# A minibinder against a barstar family protein from Crossiella

A glutamate stands out from a helix on the target, a barstar family protein from an unclassified Crossiella. Around it lie small residues, a phenylalanine and an aspartate, with the protein's last strand alongside. The binder is a helical minibinder of 93 residues. Every structure and every effect on binding described here is computed, not measured.

Target: MTAVEHVVDGSELRTKRAVLQAFARALSFPDYFGANLDALYDCLTDLSWLPDGAHRLHWTHAEVLRRSDPAAFAGISEVLADAVAANPRLTVQVSA

Starting design: SLVEEVEEYVRRELRELRRAIVPYLIEKMREEAETPEEFEELLVKRTMELFSLFLIDVRRRMIEERGVDPEDLRRVIIKVLEELAEELKRLAQ

This is the structural model for those sequences.
């Protein structure tokens, strides 16, 4: 059984807001999503608007944000780790 | 050799991740921890948890794309992570 794949191409995403909005588009977050880490966690631990079953988020070129905004990279990474631990429907792959 | 190239790659990736992640975690864990021992435990634990996200892709690329022996890769990753854990413990003190 394979998960539904959602890809975020991070190659030109240099800010916290840009990455968060790219996640929102890739995972079809509700219109009320504010581009902040608490909202990201809430959405990633919900996912009720997506088809039943597993969902995989693949963030490519994540080193772009890591280099331009290391604190944002760390905070997003922490939310991703915590959301995966809390939501068995979600898996995440982060690549350079 | 291939094993030496893998070790260099893993060390470089962890160094770059450490530079981004550890300062962030130090600030947060200092607020959450009540004792130096708890601070050390949280810092090590959270760093390893966050690094695990990134090691998934490292393992996949090394095994599937570069043909690295999984046992050799495991030994390299454990070695480098043990070194990181010791560095974090020193930093926490």
């Amino acid at each position: 059984m394979t998960a539904v794949e959602h890809v975020v191409d991070g190659s030109e995403l240099r800010t916290k807001r840009a990455v968060l909005q790219a996640f929102a588009r890739a995972l079809s977050f509700p219109d009320y999503f504010g581009a902040n880490l608490d909202a990201l966690y809430d959405c990633l631990t919900d996912l009720s608007w997506l088809p039943d079953g597993a969902h995989r988020l693949h963030w490519t070129h994540a080193e772009v944000l890591r280099r331009s905004d290391p604190a944002a990279f760390a905070g997003i990474s922490e939310v991703l780790a915590d959301a995966v631990a809390a939501n068995p429907r979600l898996t995440v792959q982060v690549s350079a | 050799s291939l094993v030496e190239e893998v070790e260099e790659y893993v060390r470089r990736e962890l160094r770059e991740l450490r530079r981004a992640i550890v300062p962030y975690l130090i600030e947060k864990m200092r607020e959450e921890a009540e004792t130096p021992e708890e601070f050390e435990e949280l810092l090590v634990k959270r760093t390893m948890e966050l690094f695990s996200l990134f090691l998934i892709d490292v393992r996949r690329r090394m095994i599937e794309e570069r043909g690295v022996d999984p046992e050799d890769l495991r030994r390299v990753i454990i070695k480098v992570l043990e070194e990181l854990a010791e560095e974090l413990k020193r930093l926490a003190q």

The binder's first helix lies across the target's R66, F73, A74 and E78, and its second runs from the target's E78 and D82 to the strand at Q93 to S95. All edits are to the binder. Each mutant is built from, and compared with, the working design, the best one so far.

## L25R/L50N/D57N

In what direction, if any, does L25R/L50N/D57N move predicted binding?

Result: Sharply downward. The mutant has no reliable bound pose and is dropped. In the working design, binder L25 grazes the target's E78, L50 rests against it, and D57 hydrogen-bonds to the target's Q93. The edits make two greasy positions polar and take the charge off the third, and any of them could be responsible.

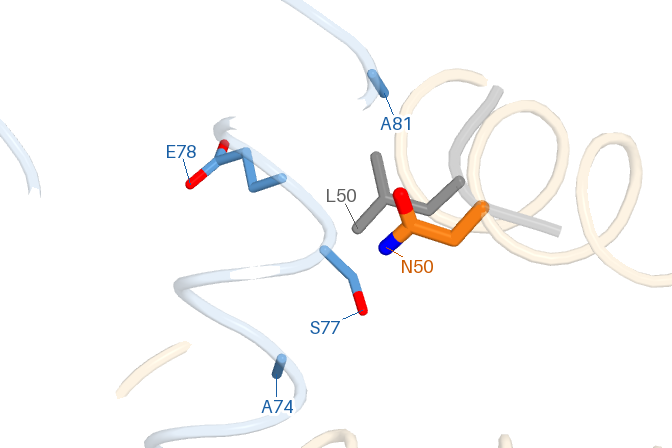
L50N on the earlier design's pose near target S77, E78 and A81, with the old side chain gray, the new one orange and target residues blue. Dashes in these pictures mark polar contacts in a single prediction; the discussion ignores those that don't recur across predictions.

## R46K/D57L

Does R46K/D57L make this a weaker binder?

Result: Yes, a much weaker one by prediction, with no dependable pose. Binder R46 forms salt bridges with the target's E78 and D82, and lysine keeps that charge. Leucine, however, cannot replace the hydrogen bond from binder D57 to target Q93, which may be the greater loss. Neither edit is kept.

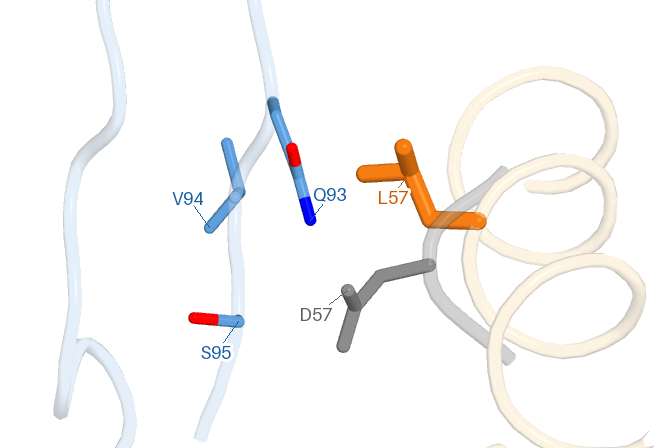
D57L on the earlier design's pose, beside target Q93, V94 and S95.

## E16W/Y24H

What consequence does E16W/Y24H have for binding?

Result: Predicted binding becomes far weaker, and the mutant is set aside. Binder E16 lies against the target's R66, while Y24 covers A74 and G75 and hydrogen-bonds to E78. Tryptophan puts uncharged bulk beside the arginine, and histidine may cover the flat patch less well. With no trustworthy pose, both explanations remain guesses.

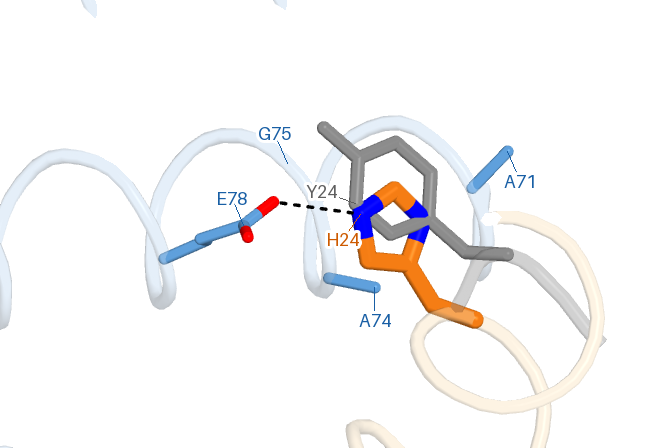
Y24H with target A71, A74, G75 and E78.

## A20N/L25A

Will the target be bound less tightly after A20N/L25A?

Result: Yes, far less tightly in the prediction, which finds no convincing complex. Binder A20 sits against the target's R66, P70 and F73, a spot that may be too snug for asparagine. Binder L25 only brushes target E78, though shortening it could loosen the binder's own helices. Both edits are discarded.

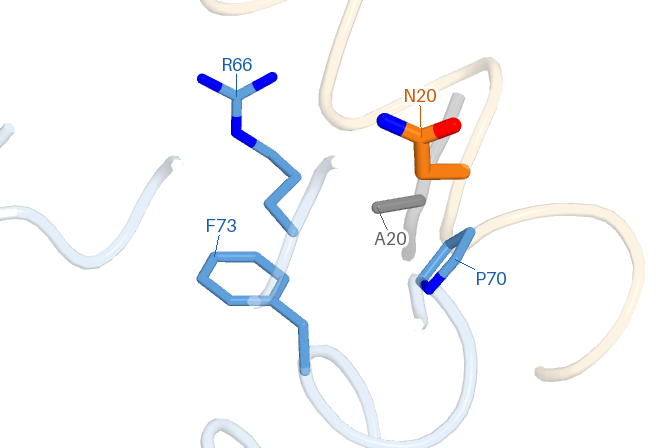
A20N on the earlier design's pose, facing target R66, P70 and F73.

## L53V/R60K

How does L53V/R60K change the interaction with the target?

Result: It is predicted to weaken it, so the working design stands. Binder L53 touches the target's S77 and A81, but the shorter valine reaches only A81. Binder R60 skims target Q93, whereas K60 ends up near the target's like-charged R56. New hydrogen bonds, from binder D57 to target S95 and binder R61 to the backbone of target A96, apparently do not compensate.

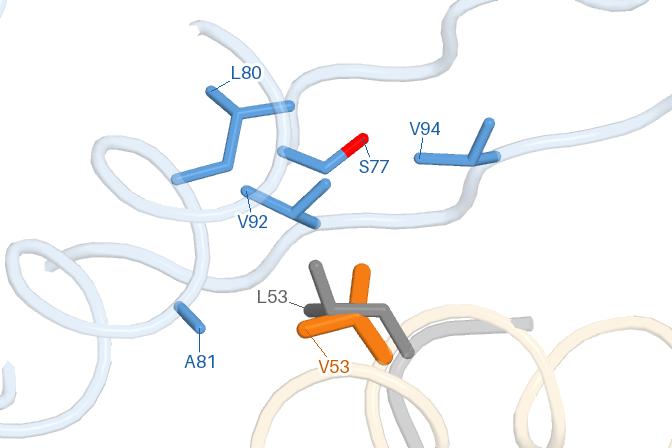
L53V among target S77, L80, A81, V92 and V94.

## A20V/L50E/L53E

Which way, if at all, does A20V/L50E/L53E shift predicted binding?

Result: Steeply downward, with no credible pose, and nothing is retained. Binder L50 leans on the target's E78, and L53 on S77 and A81. Glutamates here would bring negative charge to an already acidic helix and probably be repelled. Valine may also crowd the target's F73 where binder A20 fits.

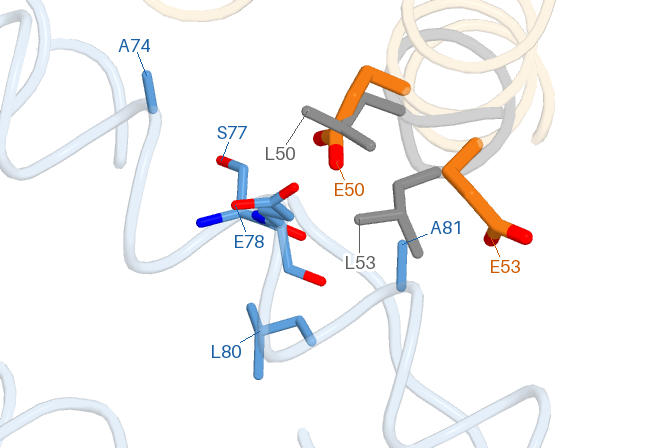
L50E and L53E on the earlier design's pose, near target S77, E78, L80 and A81.

## L50N/L53Q/F54V

Is the binder any weaker with L50N/L53Q/F54V?

Result: Yes, it is predicted to be far weaker, and it is rejected. Binder L50, L53 and F54 form a hydrophobic patch, with F54 against the target's F73, S77 and V94. Two amides and a small valine would strip away much of that surface, which plausibly explains why no firm pose emerges.

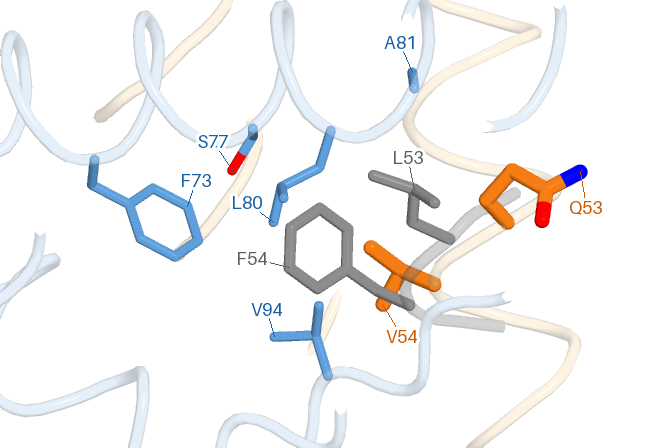
L53Q and F54V on the earlier design's pose, with target F73, S77, A81 and V94.

## E16R/I21T/D57E

What does E16R/I21T/D57E do to binding?

Result: Computed binding becomes much weaker, the pose is uncertain, and the edits are left behind. Arginine in place of binder E16 would face the target's R66, positive against positive. Threonine offers the target's F73 and A74 less hydrophobic surface than I21, and glutamate may overreach the D57 hydrogen bond to target Q93. These effects cannot be separated.

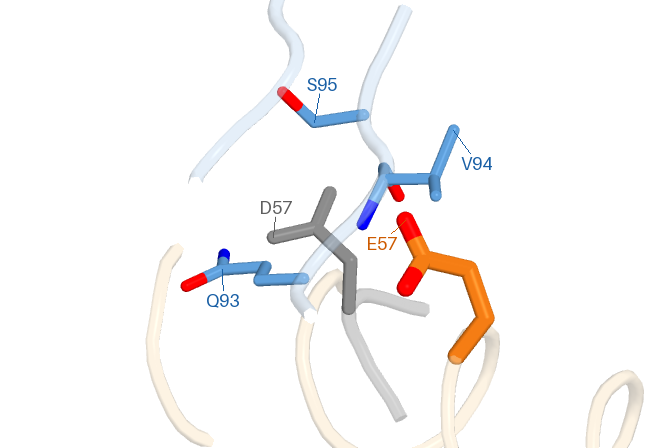
D57E on the earlier design's pose, next to target Q93, V94 and S95.

## T35S/R46K

Is the target held less tightly after T35S/R46K?

Result: Yes, less tightly by prediction, so this pair is not adopted. Binder position 35 is in a loop and makes no lasting target contact either way. K46 preserves the arginine's salt bridges with the target's E78 and D82. Binder E49 now sits near the like-charged D82, but the contacts do not clearly explain the decline.

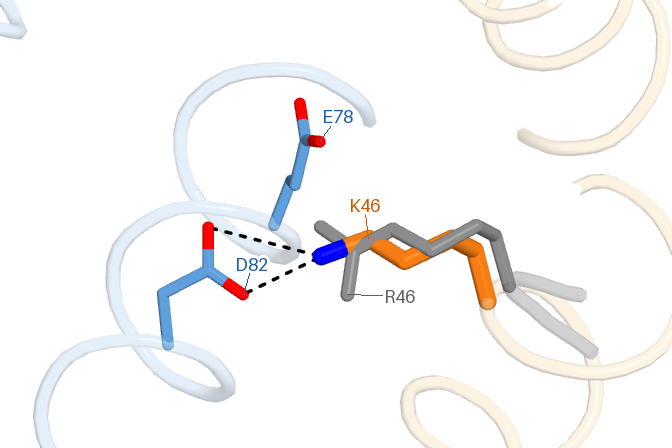
R46K with target E78 and D82.

## R30Y/R46A/E82R

How would R30Y/R46A/E82R alter the interaction?

Result: It is expected to weaken it greatly, leaving no reliable pose, and the working design stays. Binder R30 and E82 have no regular contact with the target. Alanine at 46 cannot form salt bridges with the target's E78 and D82, making it the likeliest cause, although the other edits could disturb the binder's fold.

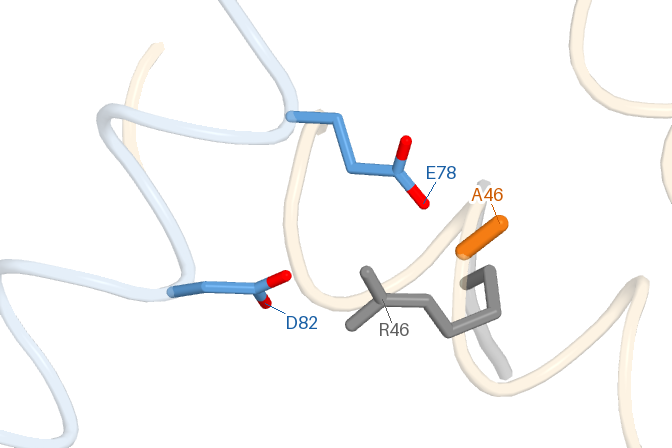
R46A on the earlier design's pose, opposite target E78 and D82.

## I21Y/L53E/A85Y

In what direction, if any, does I21Y/L53E/A85Y take predicted binding?

Result: Far downward, and the mutant, which has no settled pose, is dropped. Tyrosine may be too large where binder I21 meets the target's F73 and A74. Glutamate at 53 again puts charge where leucine packs against target S77 and A81. Binder A85, in the third helix, has no steady contact to lose.

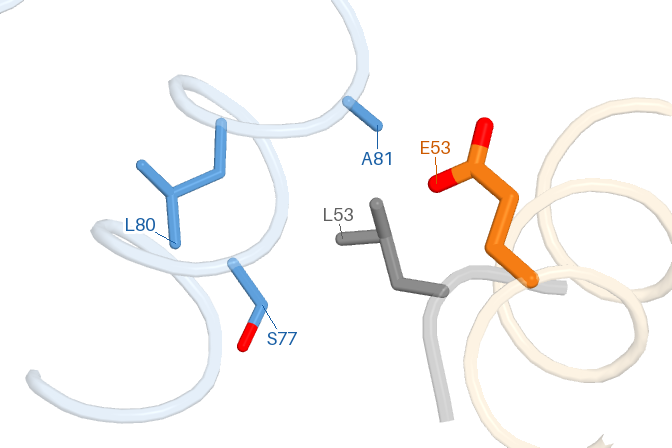
L53E on the earlier design's pose, by target S77, L80 and A81.

## I26M/I56G

Does I26M/I56G leave a weaker binder?

Result: Not weaker but stronger, according to the prediction, and this mutant becomes the working design. Binder position 26 stays clear of the interface, and glycine removes the light touch of I56 on the target's V92. Binder I21 loses target A74, and D57 loses its hydrogen bond to Q93, so that bond seems dispensable after all.

Meanwhile binder L53 trades target A81 for L80, V92 and V94. Removing the side chain at 56 may let the leucine settle between the target's helix and strand, but neither edit is tested alone.

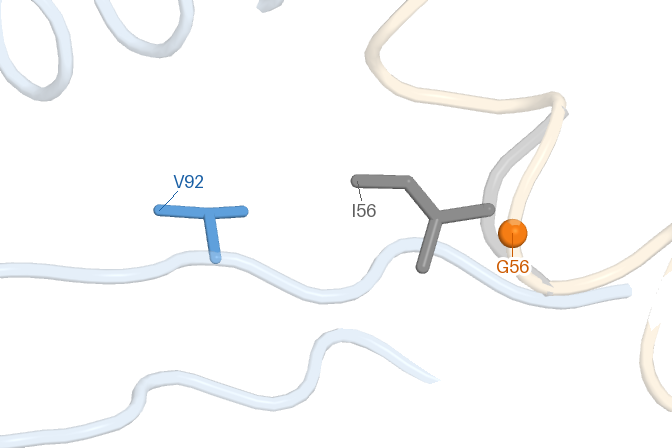
I56G beside target V92.

## L17I/K28R/L53A

What follows for binding from L17I/K28R/L53A?

Result: Predicted binding becomes far weaker, no pose is convincing, and the edits are discarded. Binder L17 rests on the target's F73 and K28 forms a salt bridge with E78, and both replacements keep similar chemistry. Alanine is the more drastic change, probably leaving a gap where L53 meets target S77, L80, V92 and V94.

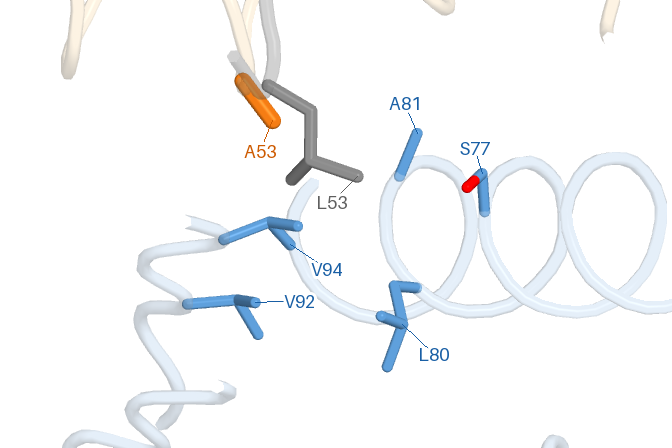
L53A with target S77, L80, A81, V92 and V94.

## Y24I/E49F/L53Y

Will Y24I/E49F/L53Y loosen the hold on the target?

Result: Yes, greatly in the prediction, so the working design is unchanged. Isoleucine gives up the ring that binder Y24 lays over target A74 and G75. Phenylalanine adds bulk where E49 just reaches target A81, and tyrosine may overfill the space around L53. No dependable pose is available to test these ideas.

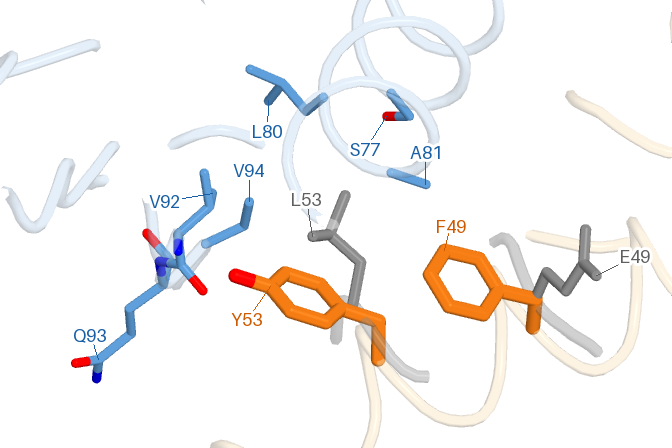
E49F and L53Y on the earlier design's pose, near target L80, A81, V92 and V94.

## R18F/R46K/L50I

How does R18F/R46K/L50I affect the interaction?

Result: It is predicted to strengthen it, and all three edits pass into the working design. Binder I50 touches the target's S77 as well as E78, where leucine touches only E78. K46 keeps the salt bridges to E78 and D82, and position 18 makes no steady contact before or after.

Binder I21 regains target A74, while A20 loses P70 and Y24 lets go of E78. Binder E32 and E49 come near the like-charged target E78 and D82, respectively. Since R46K also appears in weaker mutants, the wider packing of I50 is a plausible but unproven source of the gain.

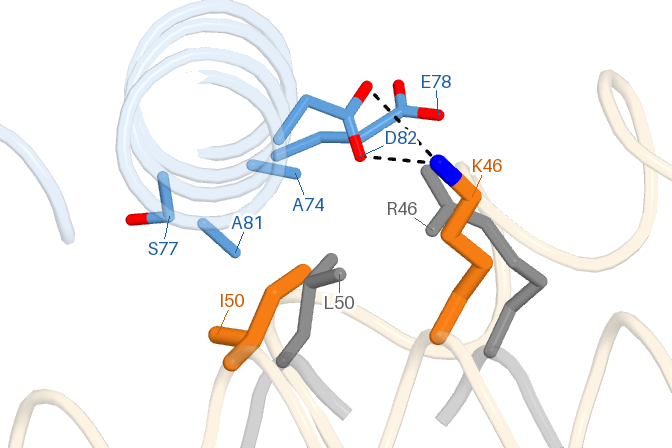
R46K and L50I with target S77, E78, A81 and D82.

## E34K/V58I/R61K

Where, if anywhere, does E34K/V58I/R61K move predicted binding?

Result: Essentially nowhere, and the edits are not kept. Binder positions 34 and 58 stay out of the interface. K61 newly grazes the target's terminal A96, while binder F54 loses contact with it. These changes at the rim seem to matter little.

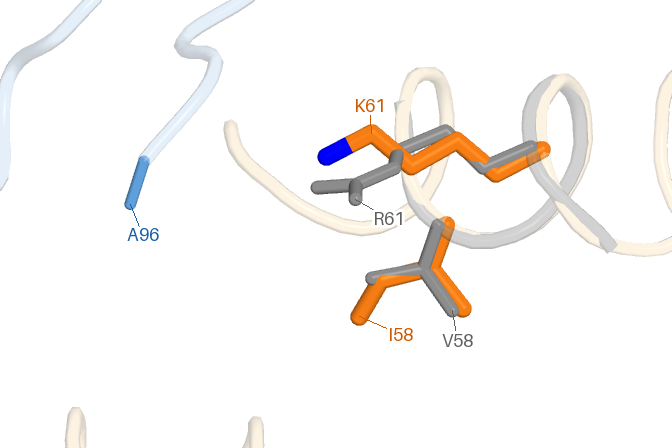
V58I and R61K with target A96.

## The final design

The best design carries R18F/I26M/R46K/L50I/I56G and is predicted to bind far better than the start, with a confidently modelled interface.

Final design: SLVEEVEEYVRRELRELFRAIVPYLMEKMREEAETPEEFEELLVKKTMEIFSLFLGDVRRRMIEERGVDPEDLRRVIIKVLEELAEELKRLAQ

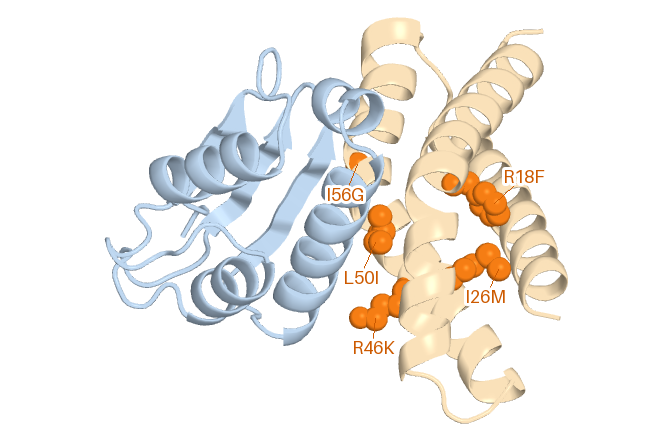
The whole final complex, with the target pale blue, the binder pale orange and side chains that differ from the start as orange spheres.

## What this target wants

The predictions favor a hydrophobic center. Binder L17, I21 and F54 gather around the target's F73, with a small A20 beside them and Y24 over target A74 and G75. Isoleucine at 50 covers target S77 and E78. Leucine at 53 meets target L80, A81, V92 and V94, and its backbone hydrogen-bonds to that of V94. Glycine at 56 may give it room.

At the edges, the predictions favor positive side chains at binder 28 and 46, facing the target's E78 and, for 46, D82 too. An aspartate at 57 hydrogen-bonds to target S95.

They disfavor polar or acidic residues at 50 and 53, a smaller or bulkier residue at 53, enlarging 20, losing the charge at 46, and replacing Y24, F54 or D57. Because every mutant combines edits, these preferences are inferences from groups of changes.